# Fitting a minibinder to a bacterial 3′–5′ exonuclease

The site on this bacterial 3′–5′ exonuclease posed a problem of mixed chemistry. Tyrosines and aliphatic side chains lay among acidic and basic ones, on a surface built from strands, helices and loops, so a binder had to cover nonpolar groups while accommodating the charges beside them.

Target sequence: MYTAADLENILFIDCETAPIAPSYDQLPARFQPLWDRKSQRYQDDTKRLSPQSLFEQKAGIHAEFAQIVCISAGYLRFDEGGIPHMTMKSYCGPDEASNLKEFGRMIDKYSAVKDGRYLCAHNGKEFDFPFLGRRFVIQQLPIPYLLRVQGRKPWETQFIDTMELWKFGDYKSYTSLDLLTAVLDIPSPKDDMDGSQVASVFWKDRNYDRIQTYCEKDVISTAQVLLRMSRLPLIPMVEGAW

Starting 76-residue minibinder: MEELKAVREAVGMTDEEYAELQALAEEVLDRINKISFDDLVTQMVIKFPGFDPENEEQIQALQNLYIALKEAKAKQ

A model of the two together, with the target as the first chain:
């Protein structure tokens, strides 16, 4: 699918999000009725869900009600034996504007080094990339060049999406990163946080390092999926080290 | 190595960042004949927030380091 040289021109990213408030009740008063309306599509015909429960469960996927709490970026290089290694950098913590500003500076410098560079994320075309673009605007920061899709045709974007690549023309299929790594026989860490826990870890625990570790794991997993799909060696993982 | 110190000075690296640069240089030395200068620039951009690939002084310092690493490898 891709050559080693192609993969060296890809920056792998993952984002973790948390609601803009610790709870629905702490959401600014103007936002509460807006959330009530937005979340109506999640109501179960057999059981009415409270705005509080819906906010806790669903706010994290909506850029208007949630914020970036971590961004991780990975760059692949192949050694003399053809084994890939990743250089990783993360922007994690409670100051979204600062994290976005530094991430945006980095990827603008990254794209300035040479032409033909791409961003890659699992389901990134439907989640990470549009979420990032929206949060840059909300924070009144300039949108980095690689994330500027407004006025571009779909084939002009420099995005690679491993979920999209796994569709093979079945545009209705959605395959989680966890399932895909299992199917492709890619090692998974023994002890793992899942995405549903990010909000609690961010607001209650204030444990940004744990979110960063989880986010970096997903960047590595996304790269491993693309390596396996390209019939290239995997990034070496020490068994039990995760 | 004088070239590592020149990069540190041009970028304004902390002690911690300089230690990371030294570790990067050791890693890169082993594979220096397989990586391009642009690959080294890319790693600098990702690792070091103060590095600016459009800064002529910083790029020149990094070019001098890249050449020095190639020369050091050739002597092995």
């Amino acid at each position: 699918m891709y050559t080693a040289a192609d993969l060296e021109n890809i920056l792998f990213i993952d984002c973790e999000t948390a609601p803009i408030a610790p709870s629905y009740d702490q959401l600014p008063a103007r936002f509460q009725p807006l959330w009530d309306r937005k979340s109506q599509r999640y109501q179960d015909d057999t059981k009415r869900l409270s705005p509080q429960s819906l906010f806790e469960q669903k706010a994290g996927i909506h850029a208007e009600f949630a914020q970036i709490v971590c961004i991780s970026a990975g760059y692949l290089r192949f050694d003399e034996g053809g084994i890939p290694h990743m250089t990783m950098k993360s922007y994690c913590g409670p100051d979204e504007a600062s994290n976005l500003k530094e991430f945006g500076r980095m990827i603008d410098k990254y794209s300035a080094v040479k032409d033909g560079r791409y961003l890659c994320a699992h389901n990134g075309k439907e989640f990470d990339f549009p979420f990032l673009g929206r949060r840059f605007v909300i924070q009144q920061l300039p949108i980095p060049y690689l994330l500027r899709v407004q006025g571009r045709k779909p084939w002009e974007t420099q995005f690679i999406d491993t979920m999209e690549l796994w569709k093979f023309g079945d545009y209705k299929s959605y395959t989680s990163l966890d399932l895909l790594t299992a199917v492709l026989d890619i090692p998974s860490p023994k002890d793992d946080m899942d995405g549903s826990q990010v909000a609690s870890v961010f607001w209650k625990d204030r444990n940004y390092d744990r979110i960063q570790t989880y986010c970096e794991k997903d960047v590595i997993s996304t790269a491993q999926v693309l390596l396996r799909m390209s019939r290239l060696p995997l990034i070496p993982m020490v068994e039990g080290a995760w | 190595m004088e070239e590592l110190k020149a990069v540190r000075e041009a970028v304004g690296m902390t002690d911690e960042e300089y230690a990371e640069l030294q570790a990067l240089a050791e890693e890169v030395l082993d594979r220096i004949n397989k990586i391009s200068f642009d690959d080294l620039v890319t790693q600098m951009v990702i690792k070091f927030p103060g590095f600016d690939p459009e800064n002529e002084e910083q790029i020149q310092a990094l070019q001098n380091l890249y050449i020095a690493l190639k020369e050091a490898k050739a002597k092995q």

All structures and binding outcomes here were computational predictions, computed by a model rather than measured. Each candidate was made from the baseline, the best design up to that point, and compared with it. Mutations always refer to the binder.

## K34->R + I46->Y

In the binder, K34 of helix 2 lay against target E80, and I46 of helix 3 rested on target Y75. Mutated together, they scored far below the baseline, and the model could not place the binder reliably. Tyrosine may have been too bulky, but neither mutation could be blamed individually.

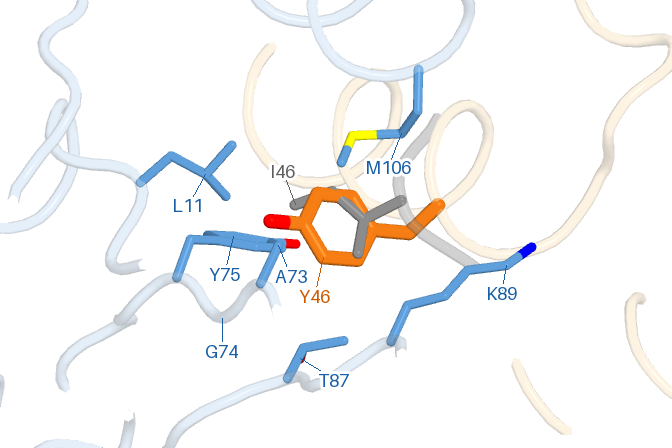
I46->Y near target Y75, T87 and K89, with the old side chain gray, the new one orange and target residues blue. The close-ups each come from a single predicted structure, whose polar contacts are dashed; some don't hold up in repeat predictions, and the text doesn't count them.

## V45->D

Binder V45, in helix 3, sat against target K109 and Y110. The calculation strongly disfavored aspartate and found no dependable pose. Despite the nearby lysine, stripping water from a carboxylate to fit a valine's place was probably too costly.

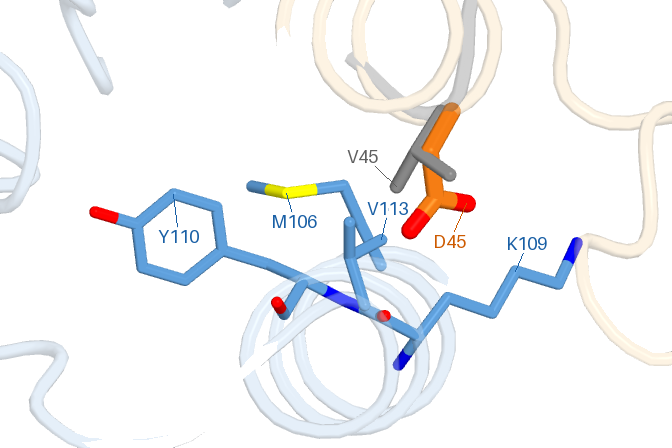
V45->D laid onto the earlier pose, beside target M106, K109, Y110 and V113.

## D39->N

Binder D39, also in helix 3, hydrogen-bonded to target Y75 but lay near the like charge of target E8. Asparagine scored above it and was carried forward. N39 packed on Y75 and hydrogen-bonded to the backbone of target L76, while binder Q43 gained a hydrogen bond to target T87. The amide likely relieved repulsion while preserving size and polarity.

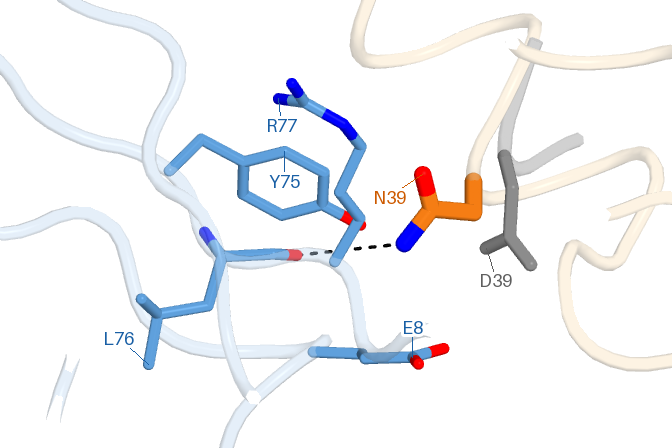
D39->N among target E8, Y75, L76 and R77.

## E27->N + F51->I

Binder E27, in helix 2, formed a salt bridge with target R77, and the loop residue F51 hydrogen-bonded through its backbone to target K109. The candidate scored level with the baseline and was not kept. N27 still hydrogen-bonded to R77, and I51 retained the backbone bond. Neither original side chain seemed essential, although opposing effects could have cancelled.

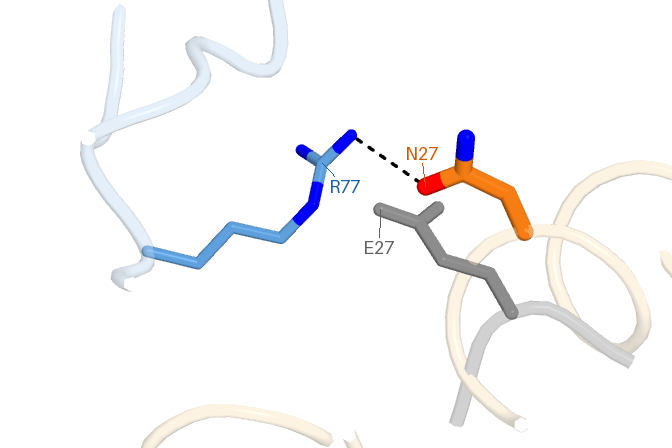
E27->N beside target R77.

## P49->I

Binder P49, in the loop after helix 3, also made a backbone hydrogen bond to target K109. Isoleucine fell far below the baseline, with no trustworthy pose. Proline restricts the backbone, and its ring may have held this loop in the shape needed to meet the target.

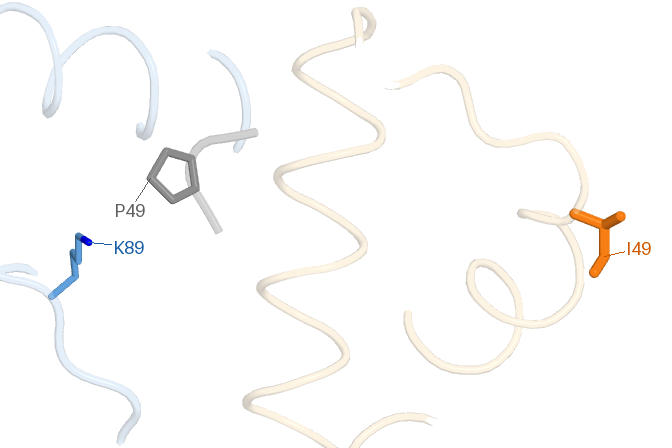
P49->I laid onto the earlier pose, near target K89.

## V45->L

In the baseline, binder V45 touched target M106, K109 and Y110. Leucine was disfavored by the calculation. It reached the same residues, but packing was lost elsewhere, including binder D38 on target K114 and binder I46 on target T87. The longer side chain perhaps nudged the helix outward, suggesting that shape mattered here as well as hydrophobicity.

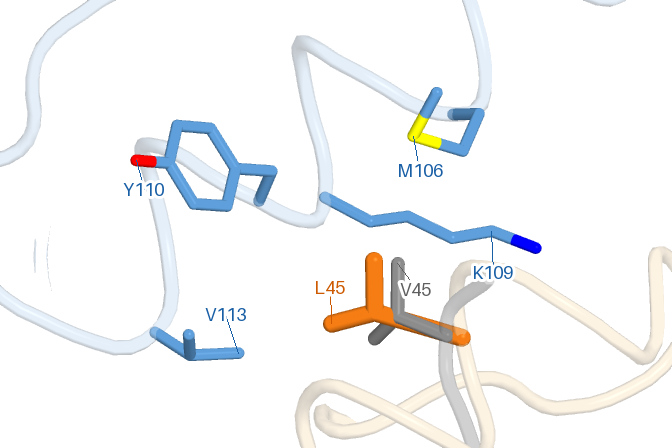
V45->L against target M106, K109, Y110 and V113.

## I46->W

Binder I46 packed on Y75 and T87 of the target's strands. Tryptophan scored below it. W46 spread across a wider patch, including target L11, K89 and M106, and its backbone hydrogen-bonded to K89. However, binder E27 lost its salt bridge and binder N39 its packing on Y75. Accommodating the indole probably disturbed the fit elsewhere.

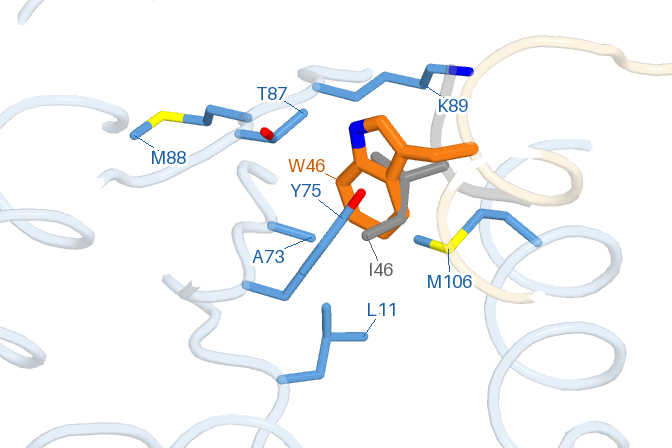
W46, from I46->W, among target L11, Y75, T87, K89 and M106.

## I46->G

This candidate removed the binder side chain that lay on target Y75 and T87. It was heavily disfavored, and no convincing complex emerged. Glycine presumably left that surface uncovered and may also have loosened helix 3.

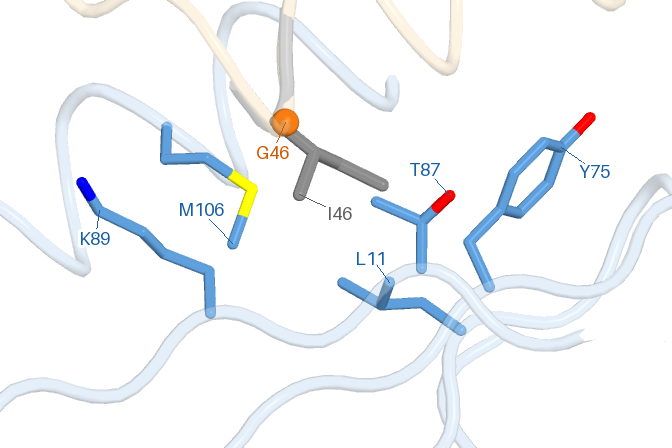
I46->G laid onto the earlier pose, facing target Y75, T87 and K89.

## D30->E + K47->N

Binder D30, in helix 2, only grazed target E80, while K47, in helix 3, packed on target T87. The calculation favored the pair, which joined N39 in the baseline. E30 remained marginal to the interface, and N47 merely brushed T87. These contacts did not explain the gain, and neither mutation was tested alone.

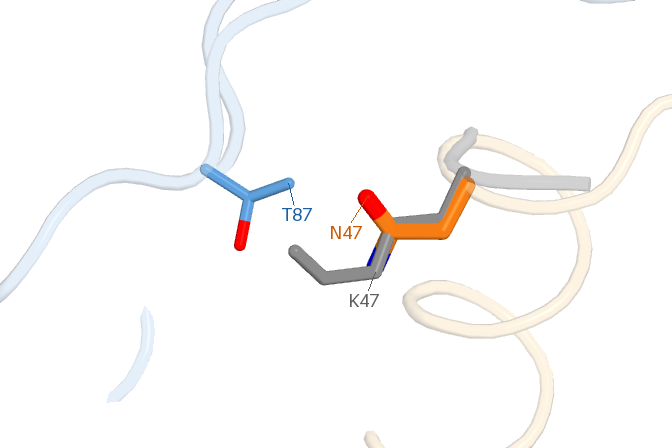
K47->N beside target T87.

## R31->H

Binder R31, in helix 2, packed on target D79 but brought its positive charge close to target R77. Histidine scored above the baseline and was retained. H31 packed on D79 and E80 and hydrogen-bonded to the E80 backbone, while binder N33 gained a backbone hydrogen bond to E80 too. A shorter, largely neutral side chain likely eased the repulsion and let the helix settle against this target loop.

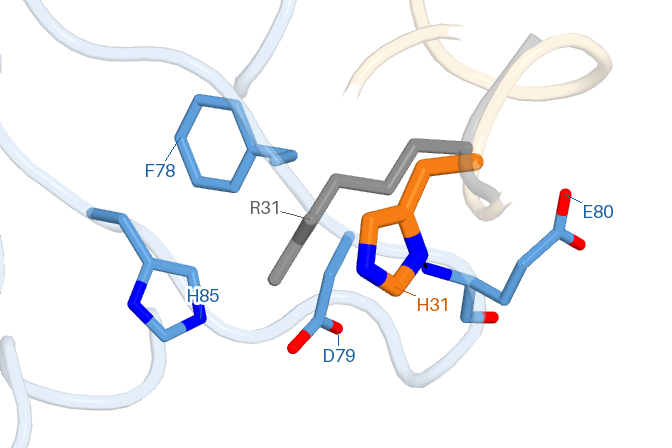
R31->H near target F78, D79, E80 and H85.

## E54->G

The binder loop residue E54 lay against target A112. Glycine left the outcome essentially unchanged, so the baseline stood. G54 had no persistent target contact, which suggested that this peripheral packing contributed little.

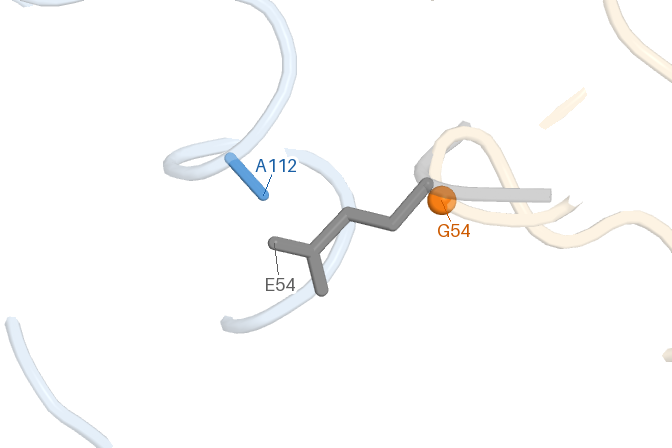
E54->G next to target A112.

## I32->L + N33->L

In binder helix 2, I32 hardly reached target E80, and N33 made its backbone hydrogen bond to that residue. The double leucine candidate scored well below the baseline. L32 packed on target R77 and D79, and L33 on E80, but binder H31 lost its packing and exchanged its hydrogen bond for one between backbones. Nonpolar contacts with charged residues were probably poor compensation, though the mutations' separate effects remained unknown.

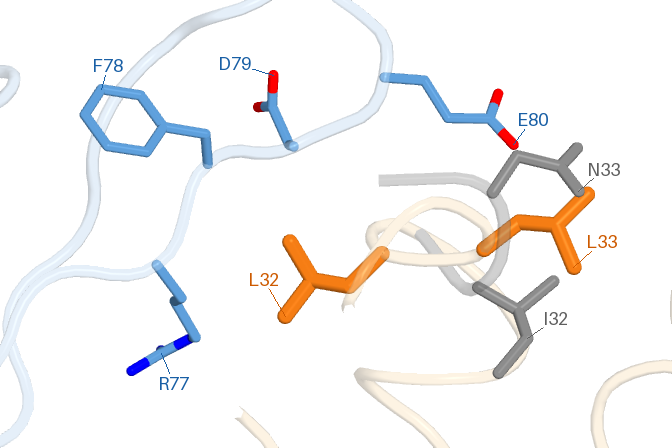
I32->L + N33->L near target R77, D79 and E80, with the old binder laid onto the new pose.

## V41->T

Binder V41, in helix 3, rested on target V113. Threonine was strongly disfavored despite its similar shape. T41 still touched V113, but binder H31 and N39 lost their hydrogen bonds to the target backbone, N39 bonding to Y75 instead. Replacing a methyl with a hydroxyl likely spoiled a nonpolar contact that helped seat the helix.

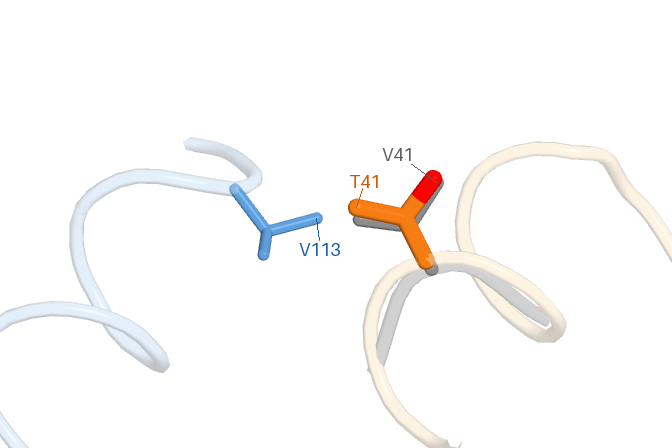
V41->T against target V113.

## I46->F

By now, binder I46 touched target Y75, T87 and K89. Phenylalanine scored far below the baseline. F46 reached target L11 and M106 but left T87, while binder E27 lost its salt bridge and H31 its hydrogen bond. As with tryptophan, a ring seemed to gain local contact at the expense of helix 2. Size alone was no explanation, since the larger tryptophan had cost less against its own baseline.

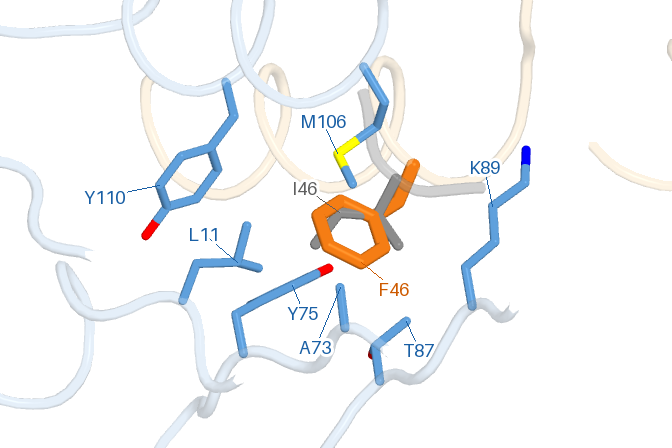
I46->F among target L11, Y75, T87, K89 and M106.

## Q43->S

Binder Q43, in helix 3, packed on target Y75 and hydrogen-bonded to target T87. The calculation disfavored serine by a wide margin. S43 scarcely contacted either residue, and binder H31 lost its hold on target E80. Serine was probably too short to supply glutamine's combination of packing and hydrogen bonding.

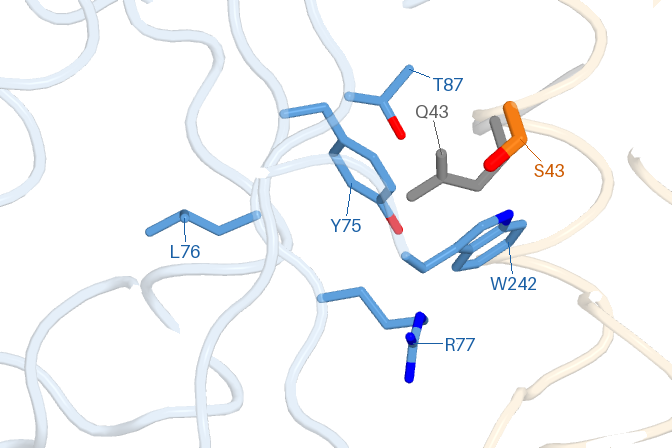
Q43->S near target Y75, R77 and T87.

## I46->R

Arginine replaced the binder isoleucine that sat on target Y75, T87 and K89. This candidate landed far below the baseline and could not be docked with confidence. A long, positive side chain was presumably ill suited to covering a tyrosine beside a lysine.

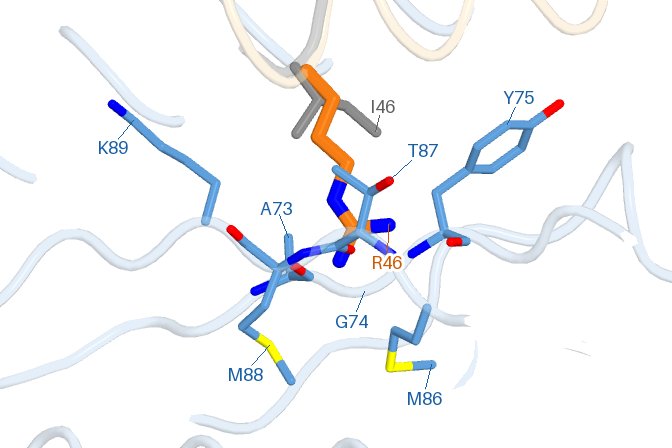
I46->R laid onto the earlier pose, near target Y75, T87 and K89.

## What the predictions favored at this site

The best design carried D30->E + R31->H + D39->N + K47->N. It scored far above the starting design, with a confidently predicted interface.

Final sequence: MEELKAVREAVGMTDEEYAELQALAEEVLEHINKISFDNLVTQMVINFPGFDPENEEQIQALQNLYIALKEAKAKQ

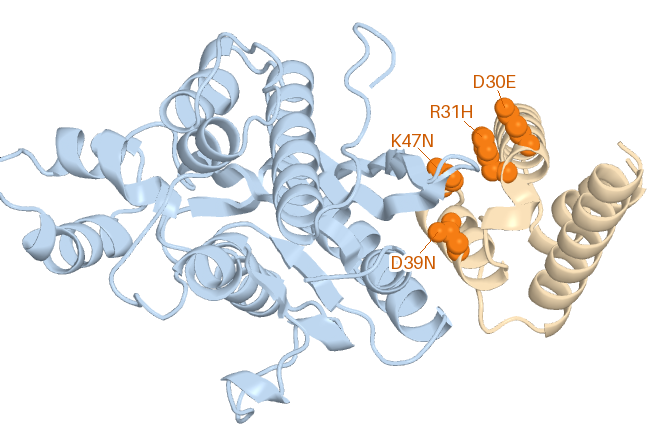
The final complex, with the target pale blue, the binder pale orange and the side chains that differ from the start as orange spheres.

The predictions favored a binder anchored by compact, branched, nonpolar side chains on helix 3: V41 on target V113, V45 on target M106, K109 and Y110, and I46 on target Y75, T87 and K89. Beside them, binder Q43 appeared to need its length to reach T87, and proline was preferred at binder position 49. Binder T42 hydrogen-bonded to target R117 but was never varied.

Around that core, the model preferred neutral hydrogen-bonding residues where like charges had met: binder N39 near target E8, and binder H31 near target R77. Binder positions 27, 51 and 54 appeared more tolerant. The changes to avoid, by these predictions, were polar or charged groups at binder positions 41, 45 and 46, extra bulk at 45 or 46, and shortening at 43 or 46, even when a larger residue offered more contact with the target.